# Editing a nanobody against a Chryseobacterium helix-turn-helix protein

The target is a helix-turn-helix domain-containing protein from the Chryseobacterium group: MMTNITEQKLSAKLEEFERSTLYLKNNFSIAYLAVYCGVNSKYLSHLIKKHKNKDFNNYINELRINYIIDKLRKCSHHRNYKIATLAEEAGFSSPNKFSAVFKKHTSFSPSFFIKCLEKKLPEYII

The starting nanobody, numbered sequentially rather than by an antibody scheme: QVQLVESGGGSVQAGGSLRLSCAASGSTFSIYLMGWFRQAPGKEREGVAALFPRDSDTYYANSVKGRFTVSLDNAKNTVYLQMNSLKPEDTALYYCAALGLPRDGSGTGLLLGYWGQGTQVTVSA

A model of the two together, with the target as the first chain:
Amino acid sequence: MMTNITEQKLSAKLEEFERSTLYLKNNFSIAYLAVYCGVNSKYLSHLIKKHKNKDFNNYINELRINYIIDKLRKCSHHRNYKIATLAEEAGFSSPNKFSAVFKKHTSFSPSFFIKCLEKKLPEYII
Amino acid sequence: QVQLVESGGGSVQAGGSLRLSCAASGSTFSIYLMGWFRQAPGKEREGVAALFPRDSDTYYANSVKGRFTVSLDNAKNTVYLQMNSLKPEDTALYYCAALGLPRDGSGTGLLLGYWGQGTQVTVSA
Repeated sequence: MMTNITEQKLSAKLEEFERSTLYLKNNFSIAYLAVYCGVNSKYLSHLIKKHKNKDFNNYINELRINYIIDKLRKCSHHRNYKIATLAEEAGFSSPNKFSAVFKKHTSFSPSFFIKCLEKKLPEYII
Repeated sequence: QVQLVESGGGSVQAGGSLRLSCAASGSTFSIYLMGWFRQAPGKEREGVAALFPRDSDTYYANSVKGRFTVSLDNAKNTVYLQMNSLKPEDTALYYCAALGLPRDGSGTGLLLGYWGQGTQVTVSA
């Protein structure tokens, strides 16, 4: 969506942010992202909802999950970590929230997804 | 938006064969994993066969090894499950599942999972 120069600059800042690891920080907030983007929080929240069709929390959660998925794909050591360790690395406050968000966004639990990457299909899908 | 559509289910006598198809609509979909899962009455859904297109690896559940073959037509984004030597124990609702990256323009860029609605396979003694 290119309706004015301000939205173009915001889109570029969000692309830069999405390539960073800032969203992995515990307690990352919309206030910090607003400062990063050079806009106020209310405007940023509106534009994320308008252009990403997500609220802020879901936007961050998806970035965090995609980061962990990429690590699990590319790094065999990550596949051996406990679910709690993966949750912490992805910036989640608890393993249960991490697993719920992971399943919501991938349709697979973290343990099932790892077994698929290691080509060990589980007997059950939860 | 990606959708998975299964076809090819039906009824067959034990020892028979069926070929399931699962087409992924939305041509902007890069496939990371496509696979087949099944759920028999009163049982949990289980993995049957999967294909990983990047390295052409496949996986089969022990109960179907040597009888089932999974394959992928990348040009059509369609995965097939060839089921031979069918047994009554293979009776189930068969689901296609996929993990993939929607191509640019969707606004997500995230690895997403998809499930089909399922196709019934019934094997009579």

All structures and binding outcomes here are computed predictions, untested by experiment.

## Positions in CDR3 and CDR2

The first variant puts lysine in place of Gly113 in the binder's CDR3. The starting design has no reliable placement on the target, so the glycine has no assignable contacts. The predicted effect on affinity is detrimental. The variant cannot be placed either, leaving the loss unexplained, and the starting design remains the baseline.

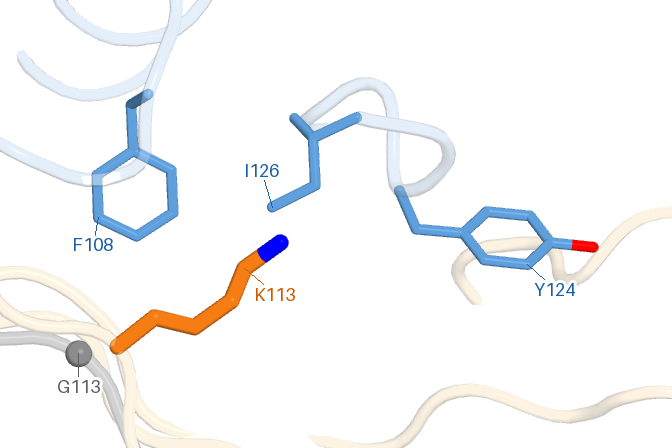
Lysine (orange) in place of Gly113 (gray), with target Phe108, Tyr124 and Ile126 (blue) and the old binder overlaid on the new pose. Each close-up shows one of several predicted models, with close polar atoms joined by dashes; the discussion ignores those that don't recur across predictions.

Next comes phenylalanine in place of Tyr59 in CDR2, whose partners are likewise unknown. Once this edit is made, the binder is expected to grip more loosely than the baseline. Its placement stays uncertain, so no contact explains why losing the hydroxyl matters.

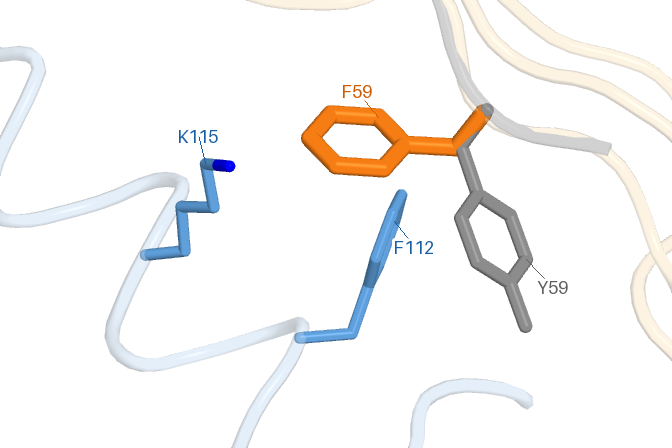
Phenylalanine in place of Tyr59, overlaid in the new pose with target Phe112 and Lys115.

Back in CDR3, tyrosine takes the place of Leu111, which also has no assignable contacts. Predicted affinity is greatly improved, and this variant becomes the baseline. The binder now docks convincingly. Tyr111 lies against target Asn66, Ile69, Asp70 and Arg73, hydrogen bonds to Asp70 and Arg73, and bonds through its backbone to Asn66. A ring tipped with a hydroxyl probably suits this helical surface, where a nonpolar isoleucine sits among polar neighbours.

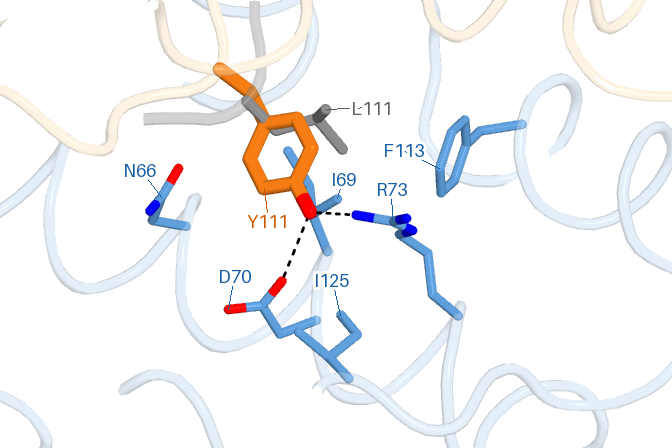
Tyrosine in place of Leu111, with target Asn66, Ile69, Asp70, Arg73, Phe113 and Ile125.

## Leucines facing the target

Histidine goes in place of Leu99, a CDR3 residue nestled against target Thr106, Phe108 and Phe113. The computed effect on affinity is strongly detrimental. The binder loses its defined placement, perhaps because a polar ring is costly to bury in this largely hydrophobic patch.

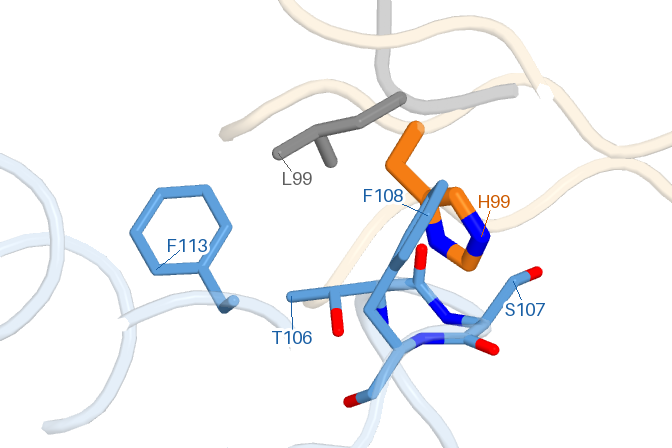
Histidine in place of Leu99, overlaid in the earlier pose with target Thr106, Ser107, Phe108 and Phe113.

Another CDR3 variant has threonine in place of Leu110, which rests on target Glu62 and Asn66. With this edit, the binder is predicted to hold on far more loosely than the baseline. No dependable complex emerges. Although both target residues are polar, leucine may cover their side-chain carbons in a way the shorter threonine cannot.

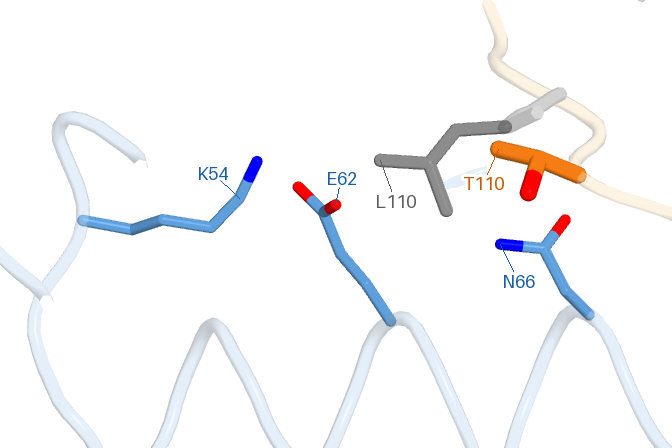
Threonine in place of Leu110, with target Lys54, Glu62 and Asn66.

In CDR1, tyrosine is tried in place of Leu33, which touches target Phe108, Phe113 and Cys116. Modelled affinity is sharply diminished against the baseline. The binder adopts a different pose, with Tyr33 meeting target Phe112, Cys116 and Pro122. The ring is probably too large for the space leucine occupies.

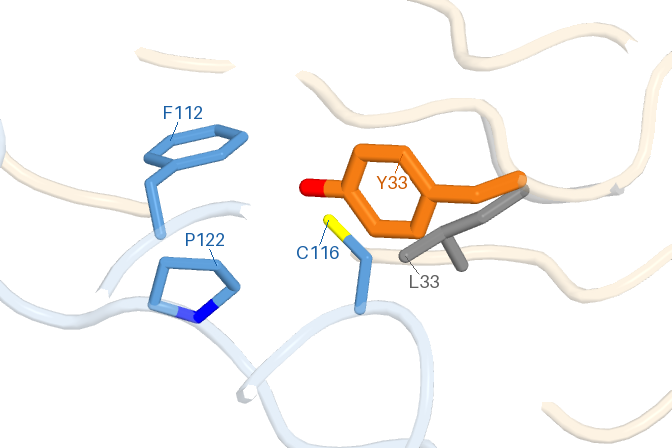
Tyrosine in place of Leu33, overlaid in the new pose with target Phe112, Cys116 and Pro122.

## CDR3 beside target His105 and Arg73

Aspartate takes the place of the binder's Gly113, which now shares a backbone-to-backbone hydrogen bond with target His105. The expected effect on affinity is severely detrimental. The variant has no trustworthy placement, suggesting that this close backbone approach leaves little room for a charged side chain.

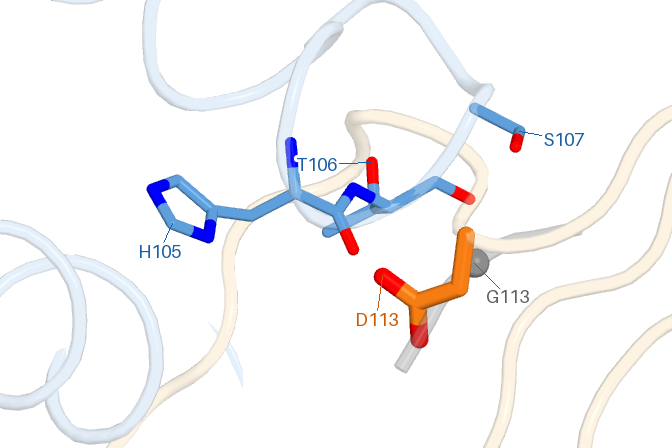
Aspartate in place of Gly113, overlaid in the earlier pose with target His105, Thr106 and Ser107.

Arginine goes in place of the binder's Leu101, which only grazes target Arg73. Once the edit is made, the binder is predicted to grip more tightly, and the baseline now carries both Tyr111 and Arg101. The contacts do not explain the gain. Arg101 sits near the like charge of target Arg73, normally an unfavorable arrangement, while Tyr111 gives up its packing against target Asn66 and its hydrogen bond to Asp70.

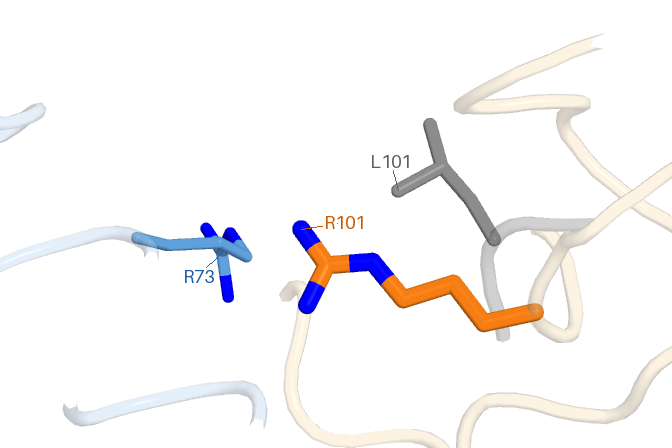
Arginine in place of Leu101, with target Arg73.

The next variant puts leucine back in place of Tyr111, which leans on target Ile69 and Arg73, hydrogen bonds to Arg73 and keeps its backbone bond to Asn66. Predicted affinity falls far below the baseline. The docking becomes uncertain again, so Arg101 apparently cannot hold the interface together without the tyrosine.

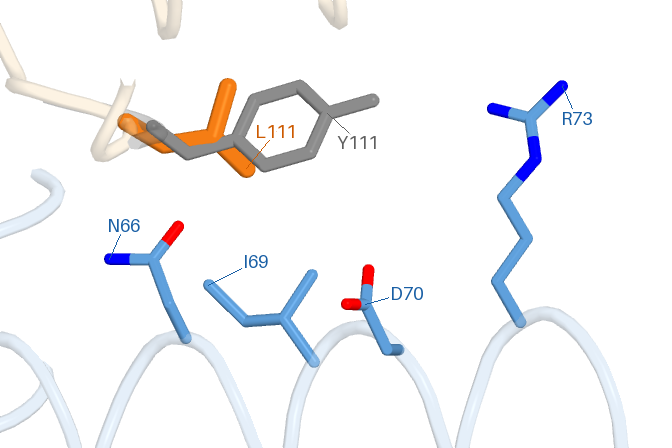
Leucine in place of Tyr111, with target Asn66, Ile69, Asp70 and Arg73.

Next door, lysine takes the place of Leu112, which lightly brushes target Glu62 and His105. Essentially no effect on affinity is expected, and the baseline keeps its leucine. Lys112 makes only glancing contact with target His105, so this side chain probably contributes little to the interface.

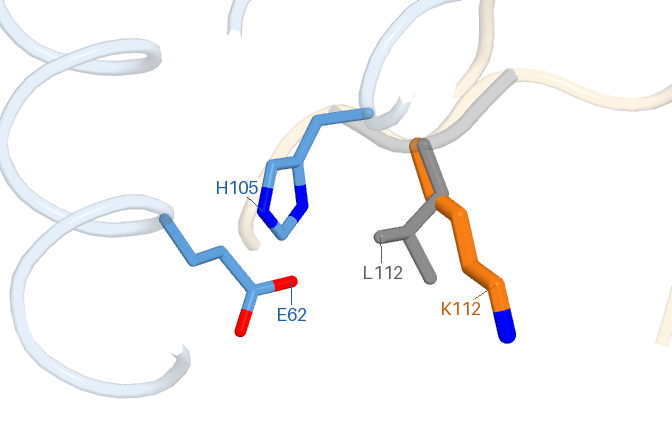
Lysine in place of Leu112, with target Glu62 and His105.

Proline is tried in place of Gly113, the binder's backbone partner for target His105. With this edit, the modelled grip is far looser than the baseline's. No clear binding pose remains. Proline lacks an amide hydrogen and restricts the backbone, but since lysine and aspartate also lose here, the broader need is probably glycine's small size or flexibility.

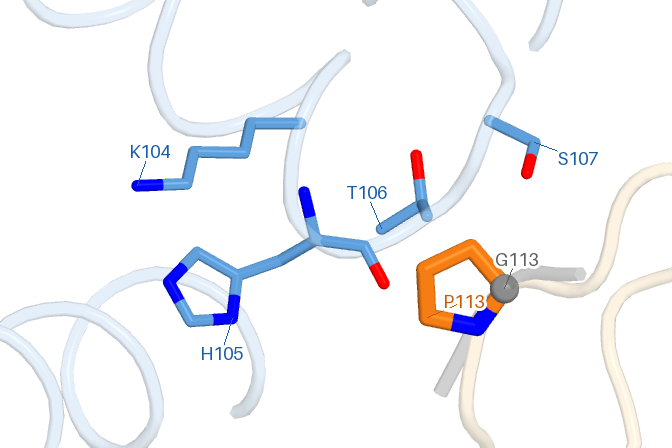
Proline in place of Gly113, overlaid in the earlier pose with target Lys104, His105, Thr106 and Ser107.

## Around target Ile69, Arg73 and Phe113

In CDR1, arginine goes in place of Tyr32, which lies against target Arg73 and Phe113. Computed affinity is greatly diminished. Arg32 ends up near target Arg73, and the pose shifts. Binder Tyr111 regains its packing with target Asn66 and trades its hydrogen bond to Arg73 for one to Asp70. Binder Phe52 leaves target Lys120, and binder Arg101 is no longer close to Arg73. Lost ring packing and charge repulsion may both contribute.

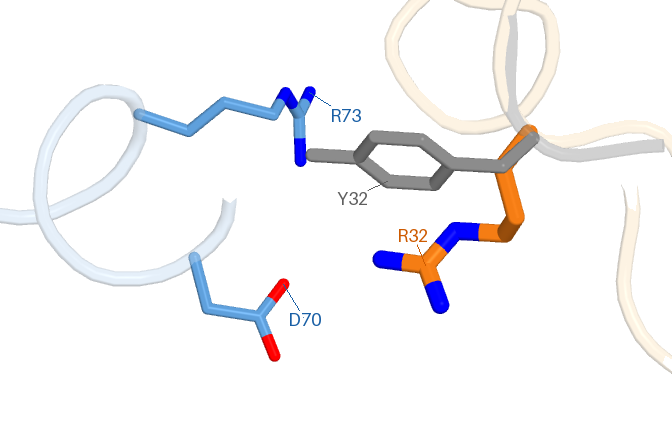
Arginine in place of Tyr32, overlaid in the new pose with target Asp70 and Arg73.

Aspartate takes the place of Tyr111, the CDR3 contact for target Asn66, Ile69 and Arg73. The predicted effect on affinity is heavily detrimental. The binder cannot be placed reliably. Aspartate could in principle pair with target Arg73, but it offers little surface to Ile69 and may repel Asp70. Together with the leucine result, this suggests the site needs both broad packing and hydrogen bonding.

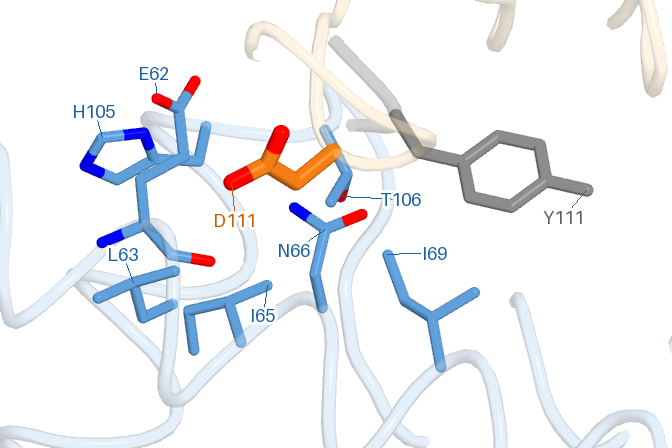
Aspartate in place of Tyr111, overlaid in the earlier pose with target residues including Glu62, Asn66 and Ile69.

Tyrosine goes in place of the binder's Leu99, which contacts target Thr106, Phe108 and Phe113. After this edit, the binder is expected to grip much more loosely than the baseline. Tyr99 keeps those partners, reaches target Ile69 and hydrogen bonds to Asn66. However, binder Tyr111 loses Ile69, binder Asp57 loses its salt bridge to target Lys120, and binder Arg101 parts from target Arg73. The larger ring seems to win local contacts at the expense of the wider fit.

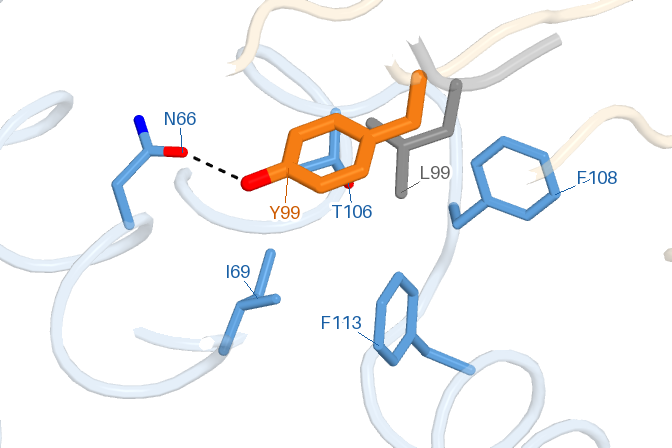
Tyrosine in place of Leu99, with target Asn66, Ile69, Thr106, Phe108 and Phe113.

## The target surface from Phe108 to Lys120

In CDR2, histidine takes the place of Tyr59, which covers target Phe112, Lys115 and Cys116. Predicted affinity is much reduced from the baseline. His59 still touches target Cys116 and hydrogen bonds to its backbone, but loses Phe112 and Lys115. The new bond apparently cannot repay the lost packing.

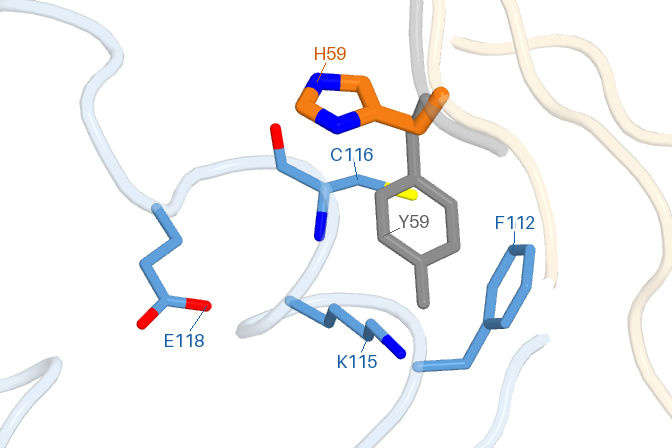
Histidine in place of Tyr59, with target Phe112, Lys115, Cys116 and Glu118.

Glutamine is tried in place of Leu99, the binder residue tucked against target Thr106, Phe108 and Phe113. The modelled effect on affinity is strongly detrimental. As with histidine, no convincing complex forms. Polarity likely hurts both, while the tyrosine result suggests a size limit as well.

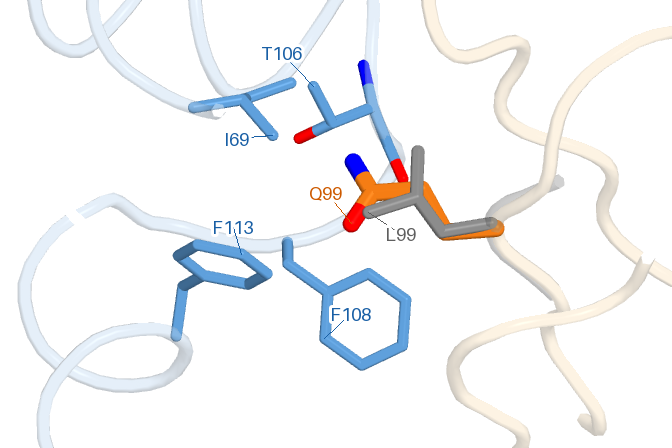
Glutamine in place of Leu99, overlaid in the earlier pose with target Ile69, Thr106, Phe108 and Phe113.

Glutamate goes in place of Phe52, a CDR2 residue resting on target Cys116, Leu117 and Lys120. Once the edit is made, the predicted grip is far weaker than the baseline's. The pose becomes unreliable. Despite the nearby lysine's charge, this spot probably needs a nonpolar surface against the cysteine, the leucine and the lysine's carbon chain.

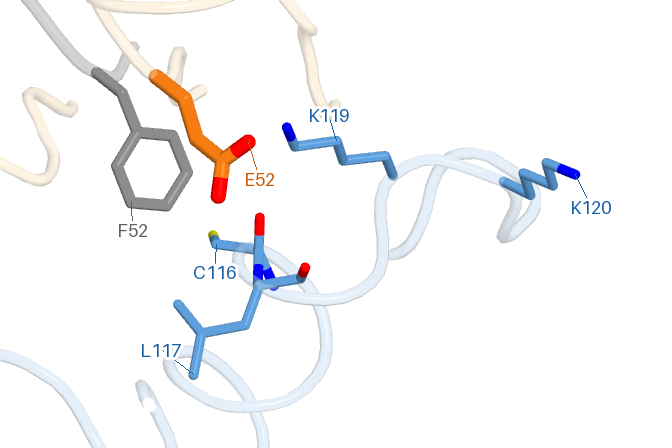
Glutamate in place of Phe52, with target Cys116, Leu117, Lys119 and Lys120.

Also in CDR2, tyrosine takes the place of Ala50, which touches target Phe112. Expected affinity is greatly diminished. Tyr50 reaches target Phe112, Cys116 and Pro122, but the pose shifts. Binder Asp57 and Tyr59 pick up target Lys119, and binder Tyr111 regains packing with target Asn66. Meanwhile, binder Leu33 loses target Phe113, and binder Phe52 and Asp55 lose target Lys120. The added bulk probably levers the binder out of position.

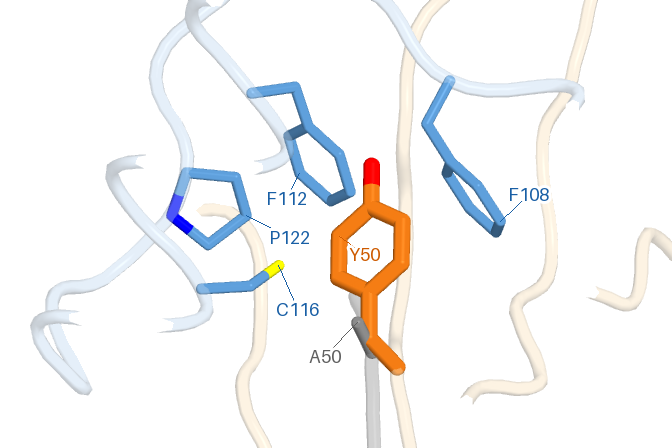
Tyrosine in place of Ala50, with target Phe108, Phe112, Cys116 and Pro122.

## The whole interface

The best design has tyrosine in place of Leu111 and arginine in place of Leu101, and is predicted to bind far better than the start: QVQLVESGGGSVQAGGSLRLSCAASGSTFSIYLMGWFRQAPGKEREGVAALFPRDSDTYYANSVKGRFTVSLDNAKNTVYLQMNSLKPEDTALYYCAALGRPRDGSGTGLYLGYWGQGTQVTVSA

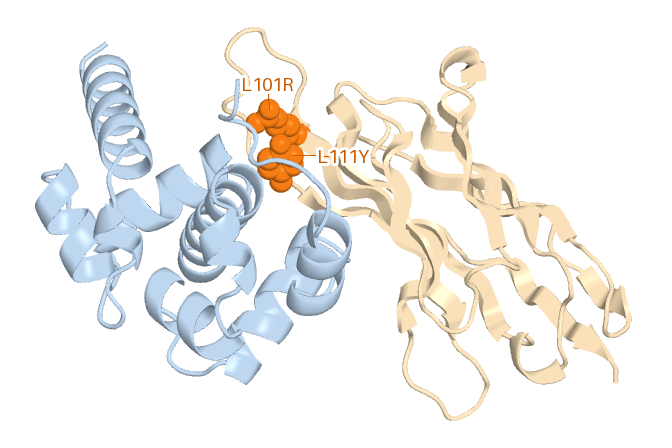
The final complex, with the target pale blue, the binder pale orange and the edited Arg101 and Tyr111 side chains as orange spheres.

The predictions favor a tyrosine at binder position 111, combining packing and hydrogen bonding along the target helix from Asn66 to Arg73. Against target Phe108, Phe112 and Phe113, they favor modestly sized nonpolar side chains: Leu33, Ala50 and Leu99. Around these, they prefer the binder's aromatic Tyr32, Phe52 and Tyr59, along with Leu110, and Gly113 for the backbone bond to target His105.

In the model, binder Asp55 and Asp57 also form salt bridges with target Lys120, while binder Phe37, Ala97, Tyr114 and Trp115 meet the target loop at Ser107 and Phe108, though no edit tests these residues. Binder Arg101 is favored for unclear reasons, and position 112 tolerates lysine.

The predictions argue against large rings at binder positions 33, 50 and 99, polar replacements for Leu99 or Leu110, charges in place of the contacting aromatics, and replacing Gly113. They favor preserving the overall fit over adding a local contact that disturbs it.